Client: This site mixes greasy strand and helix surfaces with polar and acidic side chains, so a binder must cover the former without stranding the latter away from water. The target is mitochondrial ATP synthase subunit delta from Neurospora crassa.

Target sequence: AEAVADKIKLSLSLPHQAIYKSQDVVQVNIPAVSGEMGVLANHVPSIEQLKPGLVEVIEESGSNKQYFLSGGFAVVQPGSKLSINAVEGYALEDFSAEAVRAQIAEAQKIVSGGGSQQDIAEAQVELEVLESLQAVLK

Starting minibinder, 78 residues: GLSPEEVAEAKKKIDKLEEKEVAKLTKKGASAEVLRVFFKFMFDFMVARGKNPAEYLDDIGDDFEFGYLLRQLAKNPQ

Structure prediction before any mutation:
Amino acid sequence: AEAVADKIKLSLSLPHQAIYKSQDVVQVNIPAVSGEMGVLANHVPSIEQLKPGLVEVIEESGSNKQYFLSGGFAVVQPGSKLSINAVEGYALEDFSAEAVRAQIAEAQKIVSGGGSQQDIAEAQVELEVLESLQAVLK
Amino acid sequence: GLSPEEVAEAKKKIDKLEEKEVAKLTKKGASAEVLRVFFKFMFDFMVARGKNPAEYLDDIGDDFEFGYLLRQLAKNPQ
Repeated sequence: AEAVADKIKLSLSLPHQAIYKSQDVVQVNIPAVSGEMGVLANHVPSIEQLKPGLVEVIEESGSNKQYFLSGGFAVVQPGSKLSINAVEGYALEDFSAEAVRAQIAEAQKIVSGGGSQQDIAEAQVELEVLESLQAVLK
Repeated sequence: GLSPEEVAEAKKKIDKLEEKEVAKLTKKGASAEVLRVFFKFMFDFMVARGKNPAEYLDDIGDDFEFGYLLRQLAKNPQ
């Protein structure tokens, strides 16, 4: 029953696992292409494409869980239901800061003229994603 | 919502995209079964919401490329 609509039922899924399975949470912040947005109970139905970026889940306990996703989609349904589906993602603590630093250095070399024009363009996009990830790893 | 004709057209487009991405990404180590489940789920979910999957999934390849990048950055990639 939906006697109290002050929670969102979150399903957050990767192809190989469900991180949340229709679990009540307070708020979910998503990196929508349209702009950063917070999804709370009674949010209007919508579908949002996600940029590579941080998804924050504020649980009923008050815990803030943070996942960095490669992209994906967030679908808000009637009845305060939110489904997020991503190709890949990890909790922030699962990332290697050393690996991120190394990959940034590699991308920077390519951006500085270390490849074809296509290589440089791809490295610029990757660098933006990597720097976004580095900024939230603390 | 979408007409049956619109759903059929979208399915043709998404089936071709899925085939391309599965072939490309399994060479990089992705599970074909997992990818097919993802595509089916997203297709069915968007259609149920009256959204044309072809409008939302046509650049999903970028998500897979970024997924590969993130996998290389994880301590224990899946």

Consultant: Every structure, gain, loss and tie here is computed rather than measured. Each step mutates the best binder so far, the reference, and is judged against it.

Client: Is K to I at position 51 predicted to be an improvement?

Consultant: Yes, an improvement, and it becomes the reference. The start has no reliable placement on the target, whereas this variant settles with loop residue I51 against target I47. A branched hydrocarbon probably suits that greasy neighbour better than a charge does.

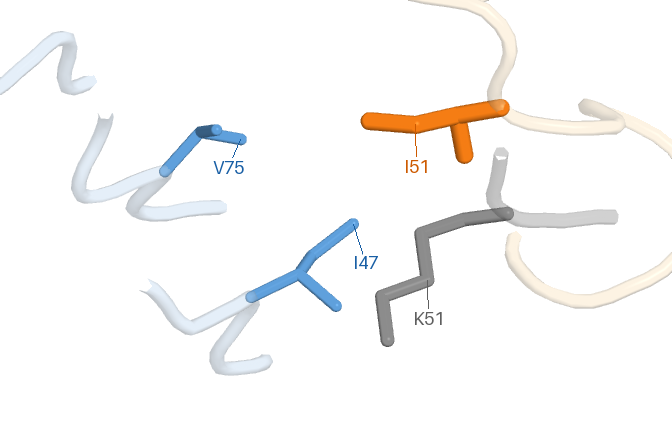
K to I at position 51, with the old side chain gray, the new one orange, and target I47 and V75 blue. The close-ups each come from a single predicted structure, whose polar contacts are dashed; only those that persist from model to model count as bonds in the text.

Client: Does M to D at position 42, with L to Y at 70, make a stronger or weaker binder?

Consultant: Far weaker, by prediction, with no dependable pose. In the reference, M42 lies on target F73 and N85, and L70 nestles among target F68, L69, S70, Y90 and F95. Burying a carboxylate or crowding in a ring could each be responsible.

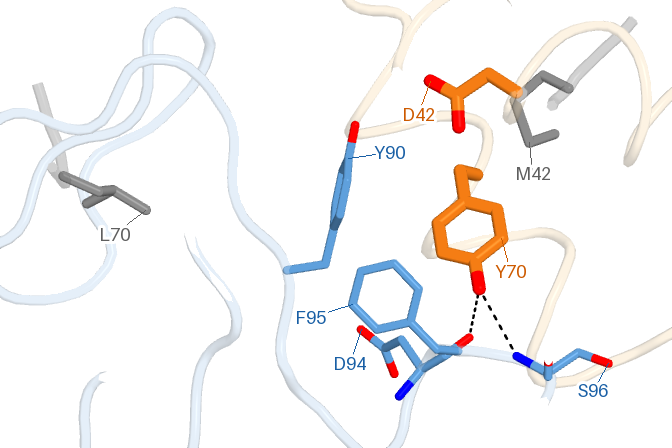
L to Y at position 70 and M to D at 42, old binder overlaid on the new pose, with target Y90 and F95.

Client: Does Y to V at position 56 push affinity up or down?

Consultant: Down, in the model. Binder Y56 spans target I47 and F73, while valine keeps only F73, apparently lacking the reach. A new contact between binder L69 and target V129 does not compensate.

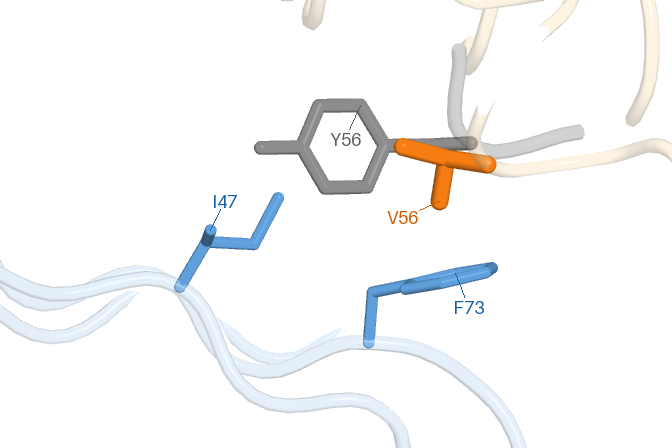
Y to V at position 56, with target I47 and F73.

Client: Do F to T at position 38, L to M at 69 and Q to M at 78 strengthen the hold?

Consultant: No, predicted binding gets much weaker, and the placement becomes uncertain. In the reference, F38 covers target P15 and N85 through V87, L69 meets target Q103, E126 and L130, and Q78 hydrogen-bonds to target Q17. No single mutation can be blamed.

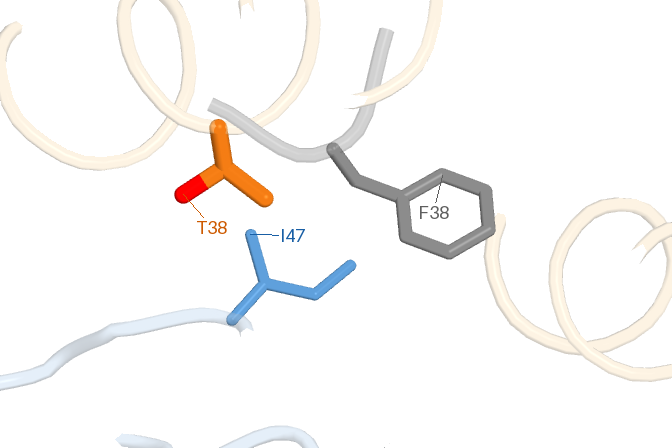
F to T at position 38, old binder overlaid on the new pose, with target I47.

Client: Is binding worse or better with Y to I at position 56, L to A at 73 and A to K at 74?

Consultant: Far worse, as computed, with no settled pose. Binder L73 fills a hollow lined by target F95, A99, V100, Q103 and L130, which alanine would probably leave empty. Losing the Y56 ring, or putting lysine where A74 meets target Y90, may also hurt.

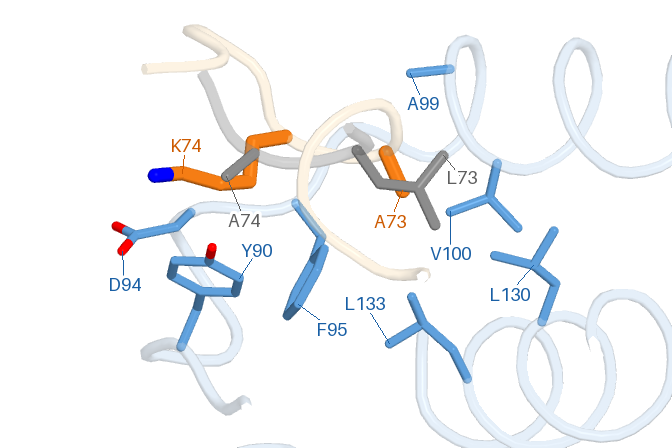
L to A at position 73 and A to K at 74, with target Y90, F95, V100 and L130.

Client: Does N to Y at position 76 improve on the reference?

Consultant: No, it is a large predicted setback, and the binder no longer docks convincingly. Its loop residue N76 only grazes target Y90, so the contacts do not explain this.

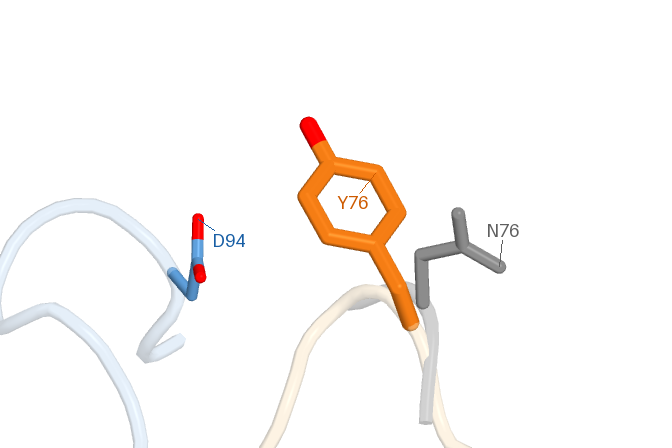
N to Y at position 76, with target D94.

Client: Is binding stronger or weaker with K to R at position 28, E to H at 33 and M to L at 46?

Consultant: Neither, it is predicted about on par, so the reference stays. Position 28 loses a salt bridge to target E122, 33 loses a faint touch on target H16, and 46 trades target F73 for a brush with I47. Binder F41 gains target S13 through P15, perhaps offsetting these losses and others at binder V37 and F38.

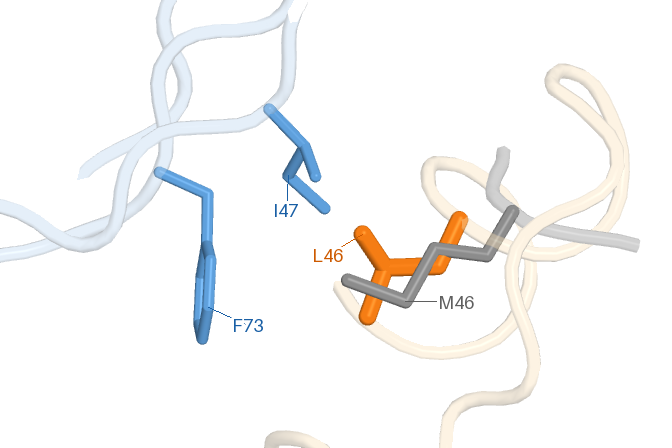
M to L at position 46, with target I47 and F73.

Client: Which way does P to S at position 77 move affinity?

Consultant: Sharply down, in the prediction, leaving no trustworthy pose. Binder P77 hardly reaches target Y90, so any benefit may lie in proline stiffening the loop.

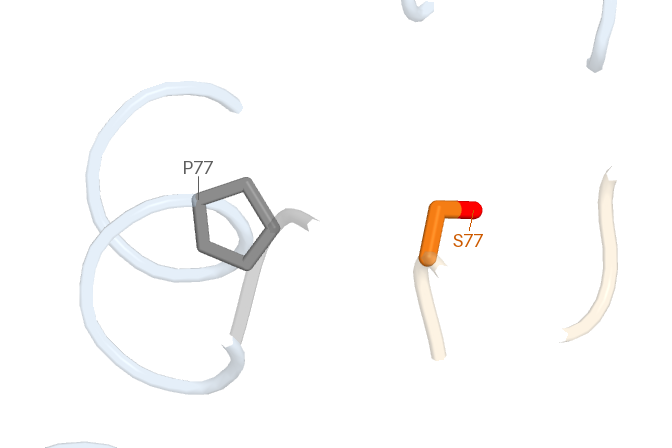
P to S at position 77, old binder overlaid on the new pose.

Client: Does K to F at position 75 tighten the grip?

Consultant: No, modelled binding is far weaker and the docking unreliable. Binder K75 lies along target D94 through S96, hydrogen-bonding to the backbones of E93 and D94. An aromatic ring seems ill suited to that polar edge.

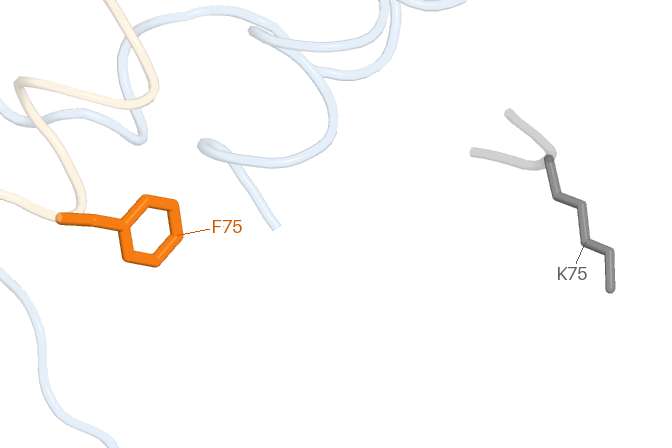
K to F at position 75, old binder overlaid on the new pose.

Client: Are we worse or better off with D to R at position 59, L to Y at 69 and L to F at 73?

Consultant: Much worse, by prediction, with no clear placement. Binder D59 hydrogen-bonds to target Q49, and both leucines fit against the target's helices around Q103 and L130. Rings may be too bulky there, though arginine could share the blame.

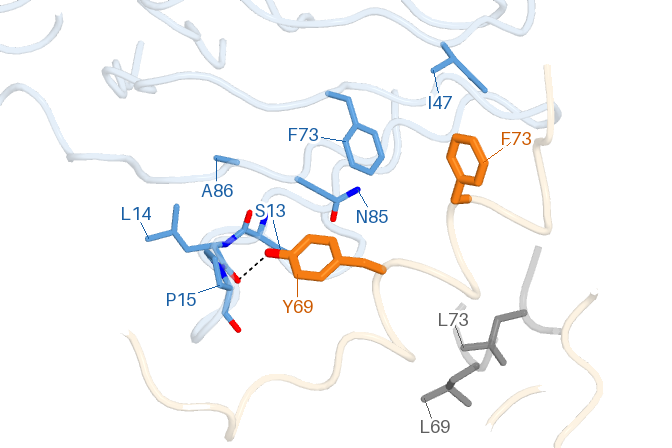
L to F at position 73 and L to Y at 69, old binder overlaid on the new pose, with target P15, I47, F73 and N85.

Client: Does V to K at position 34, with D to M at 63, bring an improvement?

Consultant: Yes, a large predicted one, and both carry forward. Binder M63 keeps the backbone hydrogen bond to target S70 and, in place of aspartate's bond to G72, spreads across target Q49, G71, G72 and F73. Glycines leave a shallow surface that plausibly favors a flexible, uncharged chain. Meanwhile position 34 gives up its light touch on target P15, and binder F41 gains target S13 through P15. Neither mutation is tested alone.

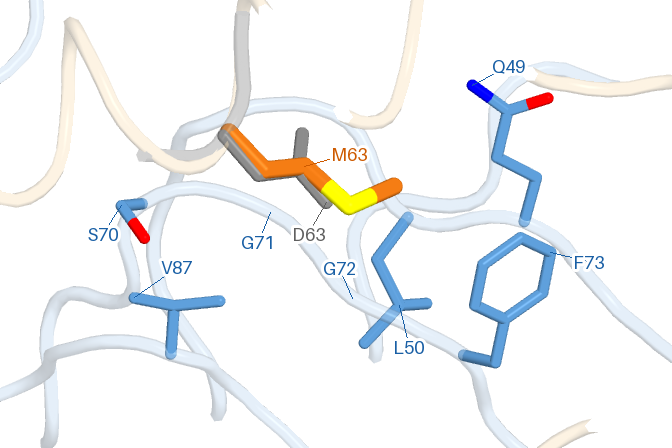
D to M at position 63, with target Q49 and S70 through F73.

Client: Is the variant with F to H at position 41 stronger or weaker?

Consultant: Neither, it is computed about level, and F41 stays. Histidine exchanges packing on target S13, L14, P15 and N85 for hydrogen bonds to N85, apparently an even trade.

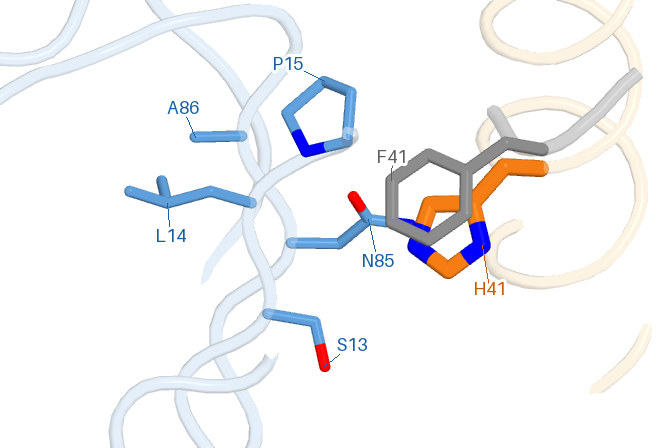
F to H at position 41, with target S13, L14, P15 and N85.

Client: Does K to N at position 75 raise or lower affinity?

Consultant: Neither direction, the model suggests, so K75 stays. Asparagine loses the bond to target E93 but hydrogen-bonds to the backbones of D94 and F95. Set beside the phenylalanine result, this implies polarity matters more here than charge.

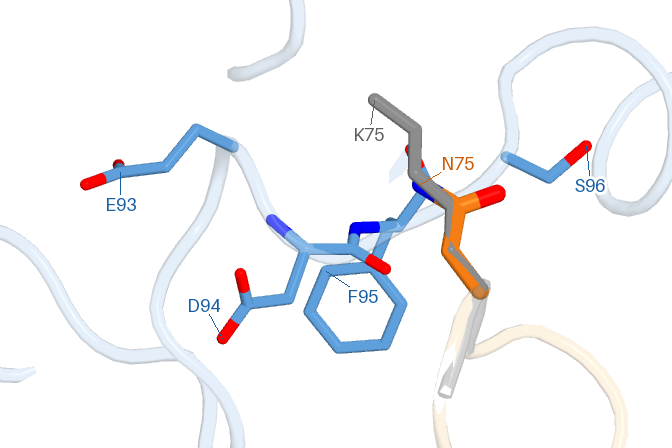
K to N at position 75, with target E93 through S96.

Client: Does R to N at position 49 strengthen binding?

Consultant: Yes, slightly, as predicted, and it joins the reference. Both side chains rest on target V75, but binder F45 now also reaches target F73. The smaller neighbour may let that ring settle.

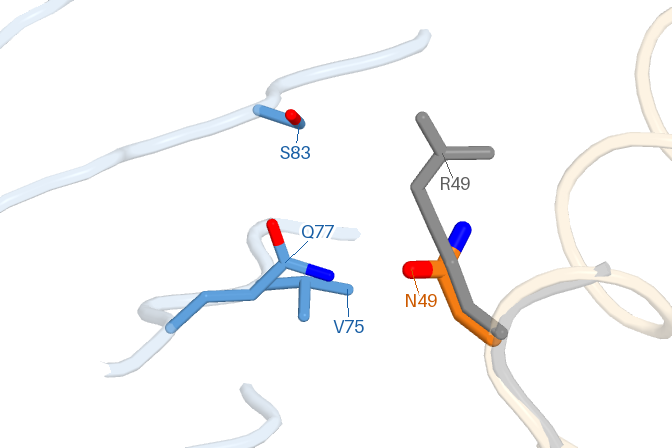
R to N at position 49, with target V75, Q77 and S83.

Client: Is binding worse or better with F to M at position 41 and D to T at 59?

Consultant: Worse, in the model. M41 retains only target P15, and T59 touches target Q49 without the hydrogen bond. Unlike histidine, methionine offers no new polar bonds for the lost packing, although either mutation could be the cause.

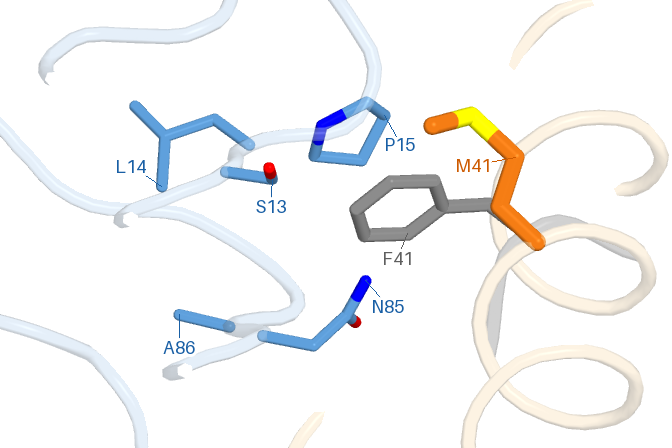
F to M at position 41, with target S13, L14, P15 and N85.

Client: Would M to Y at position 42, with L to W at 73, be an improvement?

Consultant: No, predicted binding falls a long way. Y42 gains hydrogen bonds to the backbones of target N85 and A86 but leaves F73. W73 shifts from target A99 and V100 toward V129 and L130, losing its backbone bond to S96. The bigger rings may distort the fit despite their new contacts.

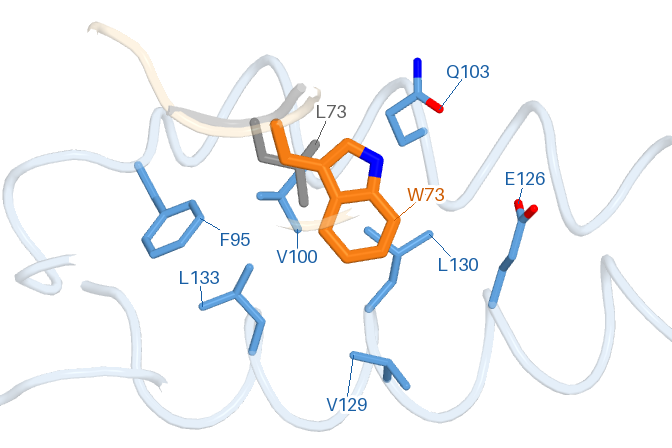
L to W at position 73, with target F95, Q103, V129 and L130.

Client: Does F to S at position 45 send affinity up or down?

Consultant: Down, as computed. Binder F45 covers target F73, V75, S83 and N85, whereas serine merely skims I47 and V75, probably leaving the strand surface exposed. Binder K24 also loses its salt bridge to target E122.

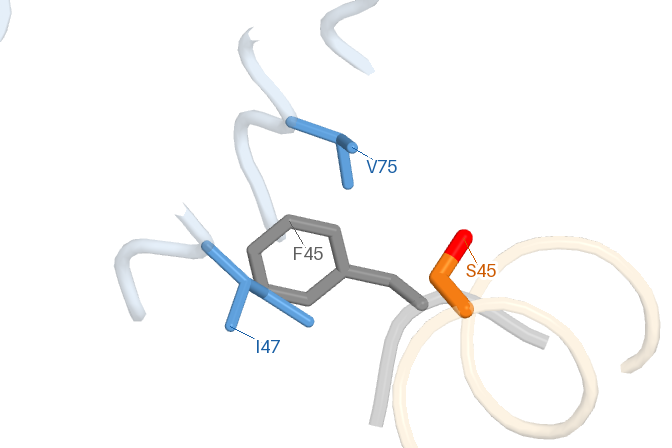
F to S at position 45, old binder overlaid on the new pose, with target I47 and V75.

Client: Do E to I at position 21, F to G at 38 and A to S at 74 strengthen the hold?

Consultant: Yes, slightly, by prediction, and all are kept. Position 21 has no lasting target contact either way, and 74 stays on target Y90. G38 gives up target H16 and V87 and scarcely meets P15, while binder M63 picks up V87. The F38 ring seems dispensable here, but the contacts do not clearly explain the gain.

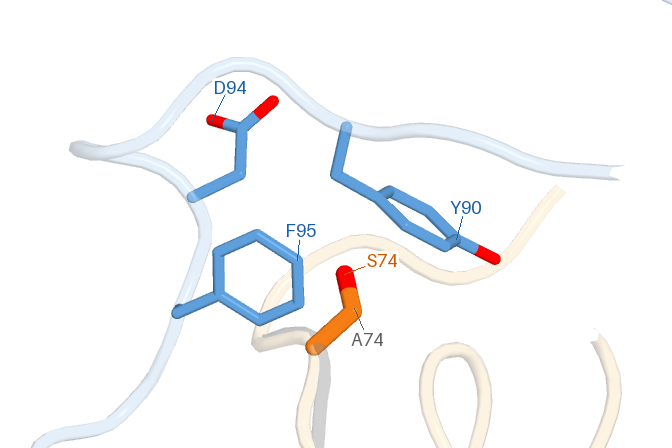
A to S at position 74, with target Y90, D94 and F95.

Client: Which design comes out best overall?

Consultant: That last variant, with a confidently modelled interface and predicted binding far better than the start. It carries I21, K34, G38, N49, I51, M63 and S74.

Final sequence: GLSPEEVAEAKKKIDKLEEKIVAKLTKKGASAEKLRVGFKFMFDFMVANGINPAEYLDDIGDMFEFGYLLRQLSKNPQ

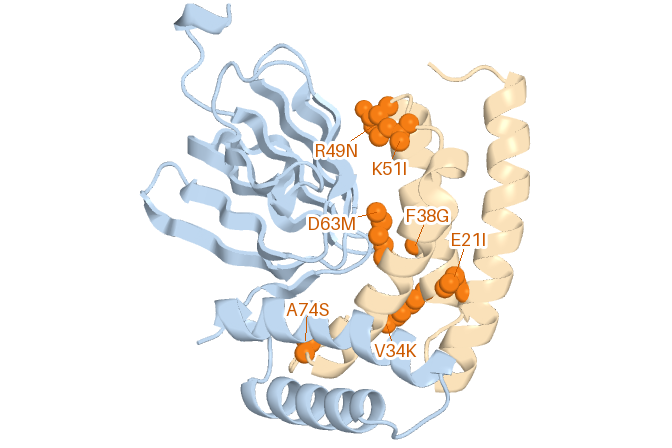
The final complex, target pale blue and binder pale orange, with side chains that differ from the start as orange spheres.

Client: What does this target want from a binder?

Consultant: The predictions favor hydrophobic cover for its strands: binder I51 on target I47, rings at binder 45 and 56 around target F73, and a flexible, uncharged M63 over target G71 and G72. Binder position 41 accepts phenylalanine or a hydrogen-bonding histidine.

They also favor keeping binder M42 and the leucines at 69, 70 and 73, though that evidence comes from combined mutations. In the binder's tail, they favor a polar side chain at 75 that can bond to the target backbone, and proline at 77. They disfavor rings at 75 or 76, shrinking 45 or 56, and combinations that put charge at 42 or aromatic bulk in place of those leucines.